# Sixteen Residue Positions on a Helical Minibinder: Lecture Notes

The target was the lysozyme inhibitor LprI-like N-terminal domain-containing protein from Methylobacterium.

Target sequence: MVQRILPRLILGLTLAGTPSFALASQAEDLGIDCKKAISTPDATLCINDAYEVADKLLNEAYRAVMASIDKGDTAPEVRKDWRKALVEAQRRWVAYRDAECEVTGFEWYGGTGRSGAVLDCARALTEARAKALKLHADPR

Starting binder sequence: MNRKEAIAKIDELIDEARKARPSELASITEKSKELIAQALGGQDRDEMIAIASYRPKRASNSDEAQRLLIMFLELFRSFVNIMVK

Predicted structure:
Amino acid sequence: MVQRILPRLILGLTLAGTPSFALASQAEDLGIDCKKAISTPDATLCINDAYEVADKLLNEAYRAVMASIDKGDTAPEVRKDWRKALVEAQRRWVAYRDAECEVTGFEWYGGTGRSGAVLDCARALTEARAKALKLHADPR
Amino acid sequence: MNRKEAIAKIDELIDEARKARPSELASITEKSKELIAQALGGQDRDEMIAIASYRPKRASNSDEAQRLLIMFLELFRSFVNIMVK
């Protein structure tokens, strides 16, 4: 279940703290200036880079919530049900995000940059979800 | 082609691109365009093919061409994951 919701959750990436440059745009590393007026293909690449950063932040926040459940002194049966609820909530949230961004895709039908608009929708919702999940990771 | 099938084939192309010799990059790009046509229709297909064709013209060397191809394939994967059932 969790693997399908977060397909890029790579446990091997937890060996060390994320380097500060892990949030850097790959497009900028290749000389694409994402802050200037750029062609539609370059803009879409920049938006996808930002989406991938948001996805990493989401995965980090999700793991933090799971860890906080495991560290509490709540009864084992309650912790098990709590983890199941979180897995289900995240699965349904992914489905919601994709459906919402499909609506955005229809709003851009016939327009240039539809792929970028869909990906930017996903980026924004994913960043917001990561922030919301971080609040759940706070000590209770 | 459904989402699962498309993602699996995109992941194969990403693996090929990571291991590619410079002479193989054009072939992988053409395979990518064929996959776009199988996975997407209409405007989505046309826009994604335009992106796939745009970046090879911009590369100044084979290392840059390889990285740009991988970036494009990740973009294509992200879009399929959201928009294909």

Every structure and every binding outcome in these notes was computed, and none was measured at the bench.

## Round 1: Met71 to Val and Ser78 to Glu

The starting design was the first baseline. Both mutations fell on the binder's helix 4. Met71 packed against the target's Gln26, Ala27, Leu30 and Leu45, while Ser78 hydrogen-bonded to the target's Asn48 and lay against its Tyr51.

Against the baseline, the pair likely lost on binding, so the starting design stayed in place. Val71 kept only Gln26 and Leu30. Glu78 hydrogen-bonded to Tyr51 instead of Asn48. The shorter side chain at 71 and the lost Asn48 bond may both have contributed, but the pair cannot be separated.

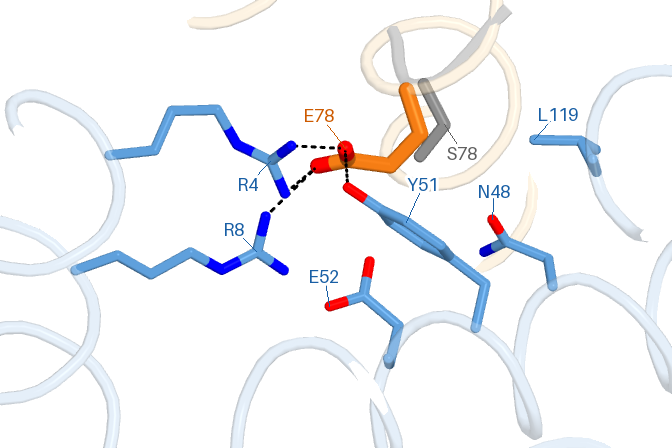
Ser78 to Glu, with the old side chain in gray, the new one in orange and target residues, including Asn48, Tyr51 and Glu52, in blue. Only one of the repeated predictions is pictured each time, with dashes for its possible hydrogen bonds; the discussion ignores those that don't recur across predictions.

## Round 2: Glu47 to His

Glu47, on the binder's helix 3, hydrogen-bonded to the target's backbone at Gly113, Arg114 and Ser115, and also to the Ser115 side chain. It packed on Gly113 as well.

The short version for Glu47 to His: likely much worse binding. The baseline did not change. The binder settled in a different pose, in which His47 kept none of those bonds and touched only the target's Thr44. Histidine lacks glutamate's carboxylate, and losing that acceptor group probably cost the binder its hold on this loop.

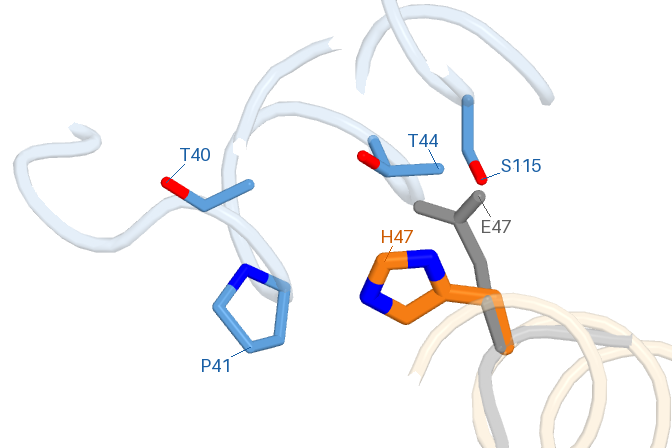
Glu47 to His, with the old binder laid onto the new pose and the target's Thr40, Pro41, Thr44 and Ser115 drawn.

## Round 3: Ile51 to Phe

Ile51, one helical turn beyond Glu47, packed on the target's Pro41 and Thr44.

Introduced into the binder, Ile51 to Phe gave an affinity predicted to be badly compromised, and the baseline was kept. The pose shifted, leaving Phe51 against the target's Leu45 alone. Binder residues Gln43 and Glu47 lost backbone hydrogen bonds to the 110–113 loop, although Arg3 gained a salt bridge with the target's Asp98. The larger aromatic ring probably did not fit where isoleucine had sat.

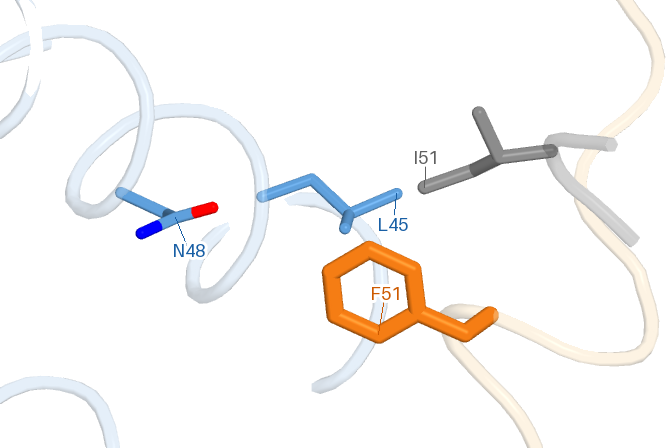
Ile51 to Phe, with the old binder laid onto the new pose and the target's Leu45 and Asn48 drawn.

## Round 4: Leu75 to Phe

Leu75, in the middle of helix 4, packed on the target's Thr44, Leu45, Asn48 and Leu119.

The binder bearing Leu75 to Phe was predicted to engage the target far less tightly than the baseline did, so it was set aside. The pose was a different one, with Phe75 against the target's Ile47, Trp108, Ala117 and Asp120. Phenylalanine is also hydrophobic, so its greater bulk is the likelier problem.

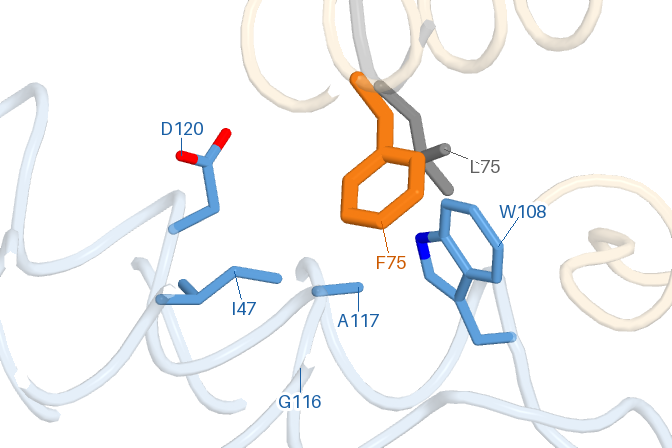
Leu75 to Phe, with the old binder laid onto the new pose and target residues including Ile47, Trp108, Ala117 and Asp120 drawn.

## Round 5: Ser78 to Asn

This round returned to position 78, where the baseline still had the serine that bonded to the target's Asn48 and packed on Tyr51.

Against the baseline, Ser78 to Asn likely won on binding, and it was carried forward as the new baseline. Asn78 kept both contacts and added a hydrogen bond to the target's Glu52. Nearby, the binder's Glu74 gained a hydrogen bond to the target's Gln26. The likely reason is that the longer, polar amide could reach two partners where serine reached one.

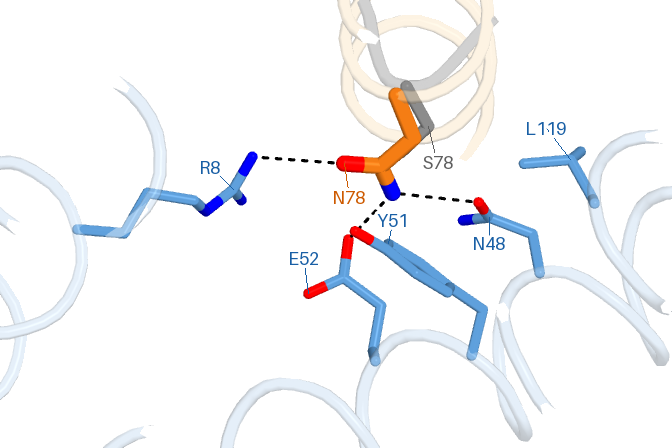
Ser78 to Asn, with target residues including Asn48, Tyr51 and Glu52 drawn.

## Round 6: Glu16 to Met and Glu74 to Lys

Glu16, on helix 1, made no steady contact with the target. Glu74, on helix 4, hydrogen-bonded to the target's Gln26 but sat close to its Glu52, a residue of the same charge.

The short version for Glu16 to Met with Glu74 to Lys: likely better binding. Both mutations were carried forward into the new baseline. Lys74 gave up the Gln26 bond and packed on Glu52, while Met16 still touched nothing on the target. Swapping a negative charge for a positive one beside Glu52 probably removed a repulsion, though Met16 was never tested alone and its share is unknown.

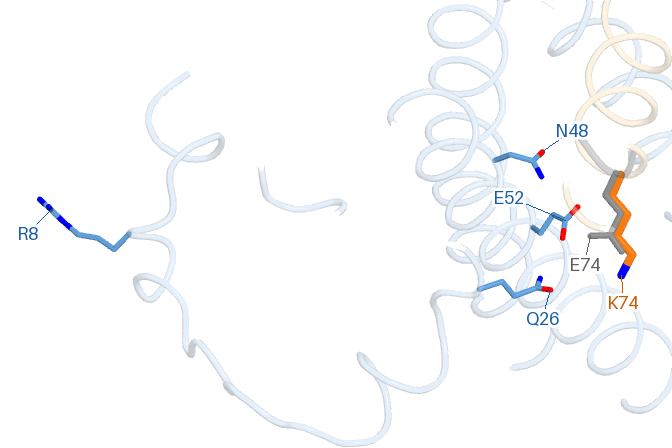
Glu74 to Lys, with the target's Arg8, Gln26, Asn48 and Glu52 drawn.

## Round 7: Asn78 to Gln

Asn78 now hydrogen-bonded to the target's Asn48 and Glu52 and packed on Tyr51. Glutamine carries the same amide on a chain one carbon longer.

Introduced into the binder, Asn78 to Gln gave an affinity predicted to be compromised, and the baseline held. Gln78 bonded to Tyr51 instead, losing both earlier partners, and also packed on the target's Leu119. The binder's Lys74 lost its contact with Glu52. The extra length probably carried the amide away from its better partners.

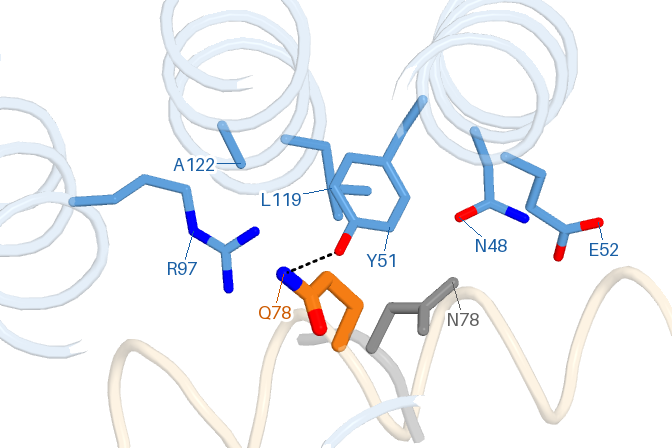
Asn78 to Gln, with target residues including Asn48, Tyr51, Glu52 and Leu119 drawn.

## Round 8: Arg3 to Asn and Leu75 to Glu

Arg3, on helix 1, had no steady target contact. Leu75 still packed on the target's Thr44, Leu45, Asn48 and Leu119.

The binder bearing Arg3 to Asn and Leu75 to Glu was predicted to engage the target less tightly than the baseline did, and it was not kept. Glu75 hydrogen-bonded to Thr44 but no longer touched Leu45 or Leu119. The binder's Ile51 also lost Pro41 and Leu45. A charged side chain suits a greasy patch poorly, which probably explains much of the loss, but the two mutations were not separated.

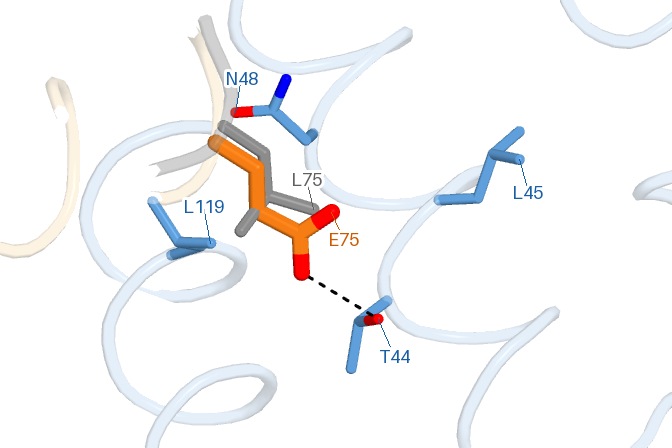
Leu75 to Glu, with the target's Thr44, Leu45, Asn48 and Leu119 drawn.

## Round 9: Tyr54 to Arg

Tyr54, in the loop after helix 3, packed on the target's Pro41, Asp42 and Leu45 and hydrogen-bonded to Asp42.

Against the baseline, Tyr54 to Arg likely tied on binding, so the baseline stayed as it was. Arg54 formed a salt bridge with Asp42 and packed on the target's Ile32, but it lost Pro41 and Leu45. The new charge pairing probably made up for the lost packing.

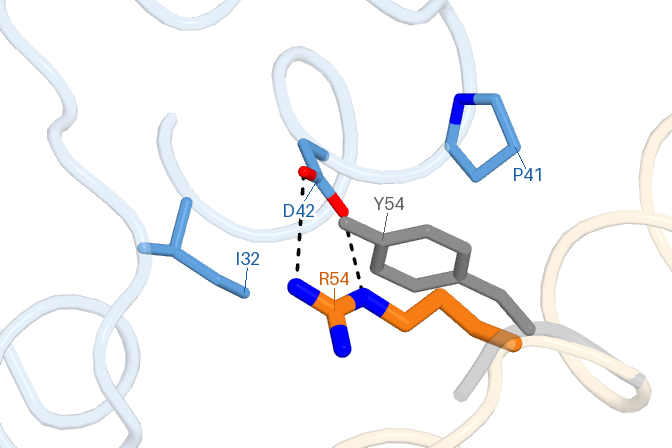
Tyr54 to Arg, with the old binder laid onto the new pose and the target's Ile32, Pro41 and Asp42 drawn.

## Round 10: Leu68 to Asn and Asn78 to Arg

Both positions lie on helix 4. Leu68 packed on the target's Leu30, and Asn78 held its bonds to Asn48 and Glu52.

The short version for Leu68 to Asn with Asn78 to Arg: likely much worse binding. The baseline was retained. Asn68 still touched Leu30, and Arg78 kept the Asn48 bond while adding a salt bridge with Glu52. On helix 3, Gln43 and Glu47 each lost a backbone hydrogen bond to the target. Polar asparagine is a poorer match for Leu30, but the contacts do not fully explain so large a drop.

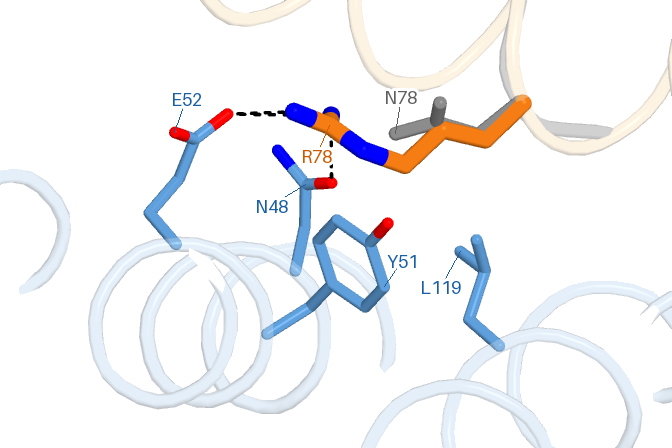
Asn78 to Arg, with the old binder laid onto the new pose and the target's Asn48, Tyr51, Glu52 and Leu119 drawn.

## Round 11: Pro56 to Val

Pro56, in the same loop as Tyr54, packed on the target's Ile32.

Introduced into the binder, Pro56 to Val gave an affinity predicted to be conserved, and the baseline went on unchanged. Val56 made no steady target contact, and Ile51 and Tyr54 both lost Leu45. Meanwhile, the binder's Arg58 gained a salt bridge with Asp42 and a hydrogen bond to the backbone of Gly31. These gains may have offset the losses.

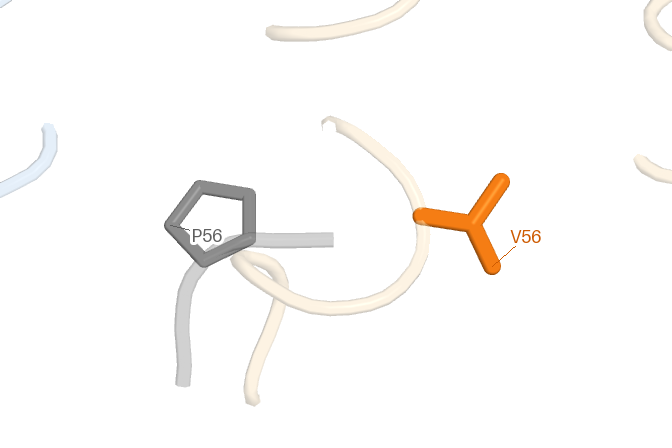
Pro56 to Val, with the old binder laid onto the new pose and no target residue close enough to be drawn.

## Round 12: Gln43 to Asp

Gln43, near the start of the helix 3 contacts, hydrogen-bonded to the target's backbone at Gly110 and Gly111 and packed on Arg114.

The binder bearing Gln43 to Asp was predicted to engage the target about as tightly as the baseline did, which left the baseline in place. Asp43 only grazed Gly110, and Ile51 lost its contact with Leu45. The contacts do not show what compensated, but the glutamine's bonds seem to matter less than their number suggests.

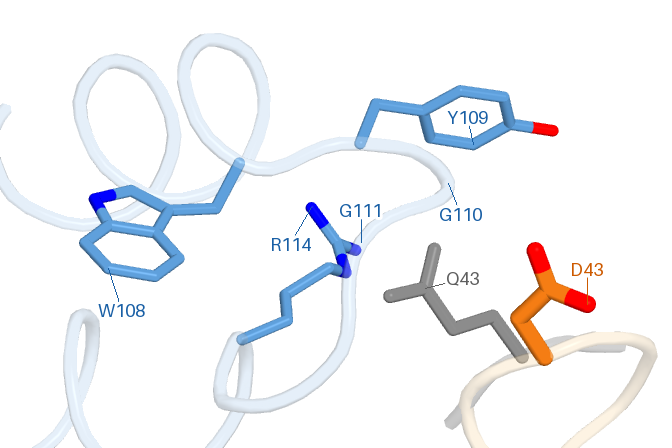
Gln43 to Asp, with target residues including Gly110, Gly111 and Arg114 drawn.

## Round 13: Ile51 to Phe and Arg58 to Lys

Phenylalanine returned at position 51, this time in the newer baseline, where Ile51 packed on the target's Pro41, Thr44 and Leu45. Arg58, in the loop, packed on Gly31.

Against the baseline, the pair likely lost on binding, and the baseline stood. Phe51 touched only the target's Ser115, and Lys58 touched nothing steadily. Glu47 did gain a salt bridge with Arg114. Trading three contacts for one polar neighbor probably hurt, though the share of Lys58 is unresolved.

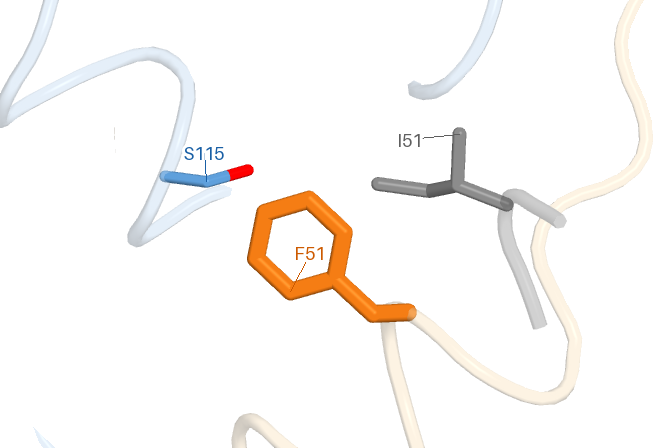
Ile51 to Phe, with the old binder laid onto the new pose and the target's Ser115 drawn.

## Round 14: Arg58 to Phe and Lys74 to Arg

Arg58 packed on Gly31, and Lys74 packed on the target's Glu52.

The short version for Arg58 to Phe with Lys74 to Arg: likely no change. Neither mutation was adopted. Phe58 spread over Leu30, Gly31 and Ile32, and Arg74 formed a salt bridge with Glu52 plus a hydrogen bond to Gln26. Ile51 and Pro56 each lost a contact, which may have balanced the gains.

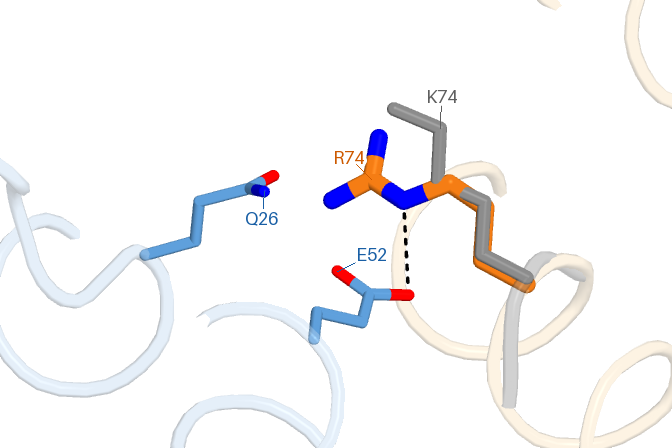
Lys74 to Arg, with the target's Gln26 and Glu52 drawn.

## Round 15: Ile51 to Trp and Arg67 to Val

Ile51 kept its three contacts in the baseline, and Arg67, on helix 4, packed on the target's Leu30.

Introduced into the binder, Ile51 to Trp with Arg67 to Val gave an affinity predicted to be compromised, so the baseline remained. Trp51 kept all three contacts and added a hydrogen bond to Ser115, and Val67 still met Leu30. However, Glu47 lost its packing on Gly113 and Arg114, and Gln43 lost Arg114. Tryptophan's bulk may have disturbed these neighbors, though Val67 could also have played a part.

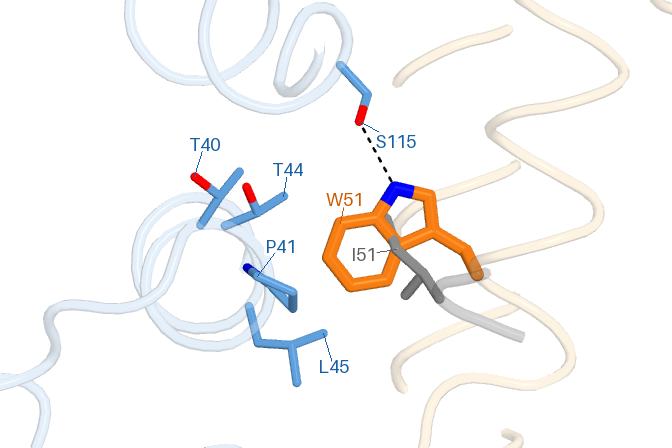
Ile51 to Trp, with the target's Thr40, Pro41, Thr44, Leu45 and Ser115 drawn.

## Round 16: Ile51 to Thr and Ile82 to Leu

Ile51 was paired here with Ile82, near the end of helix 4, which packed on the target's Asp98 and Val118.

The binder bearing Ile51 to Thr and Ile82 to Leu was predicted to engage the target less tightly than the baseline did, and it was not carried forward. Thr51 made only slight contact with Leu45. Leu82 kept Val118 and exchanged Asp98 for Ala122. The smaller, more polar threonine probably gave up useful hydrophobic contact, but Leu82 was not tested alone.

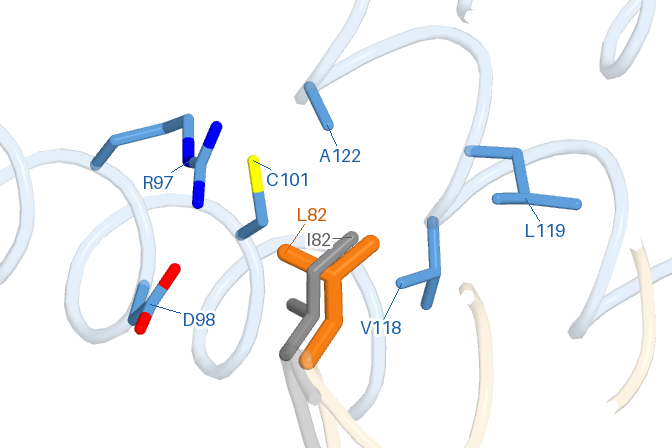
Ile82 to Leu, with target residues including Asp98, Val118 and Ala122 drawn.

## The best design

The best design overall was the one from Round 6, carrying Ser78 to Asn, Glu16 to Met and Glu74 to Lys. It was predicted to bind far better than the starting design.

Best binder sequence: MNRKEAIAKIDELIDMARKARPSELASITEKSKELIAQALGGQDRDEMIAIASYRPKRASNSDEAQRLLIMFLKLFRNFVNIMVK

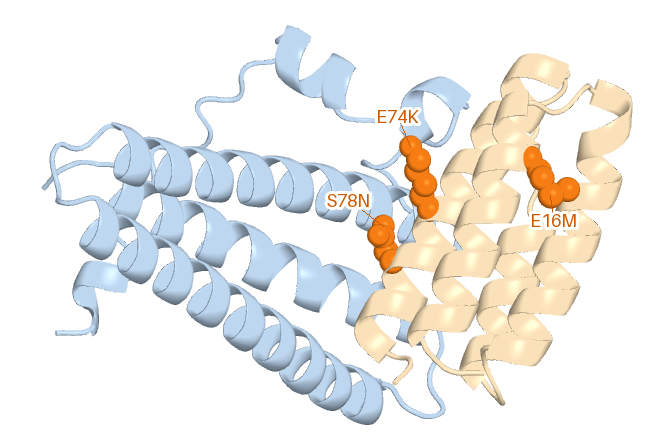
The whole complex, with the target in pale blue, the binder in pale orange and the side chains that differ from the start as orange spheres.

## What this target wants from a binder

The predictions favor two helices with distinct jobs. On helix 3, Glu47 is best kept for its hydrogen bonds to the target's 113–115 stretch, while Gln43 tolerated change. Position 51 favors isoleucine: phenylalanine lost alone and in a pair, and tryptophan and threonine lost in pairs.

On helix 4, position 75 favors leucine against Leu45 and Leu119. Phenylalanine fared far worse there, and glutamate lost alongside a second mutation. Position 78 favors asparagine, a short amide that reaches both Asn48 and Glu52. Glutamine was too long, and glutamate and arginine lost in pairs. Position 74, beside Glu52, appears to favor a positive charge, with lysine and arginine faring similarly, although neither was isolated. Leucine at 68 and methionine at 71 are sensible to keep, on weaker evidence, since both were changed only in losing pairs.

The loop is more forgiving. At 54, tyrosine and arginine both engaged Asp42, and valine replaced proline at 56 without a predicted cost. The main things to avoid are bulky aromatics at 51 and 75, charge in the leucine patch, and negative charge facing Glu52.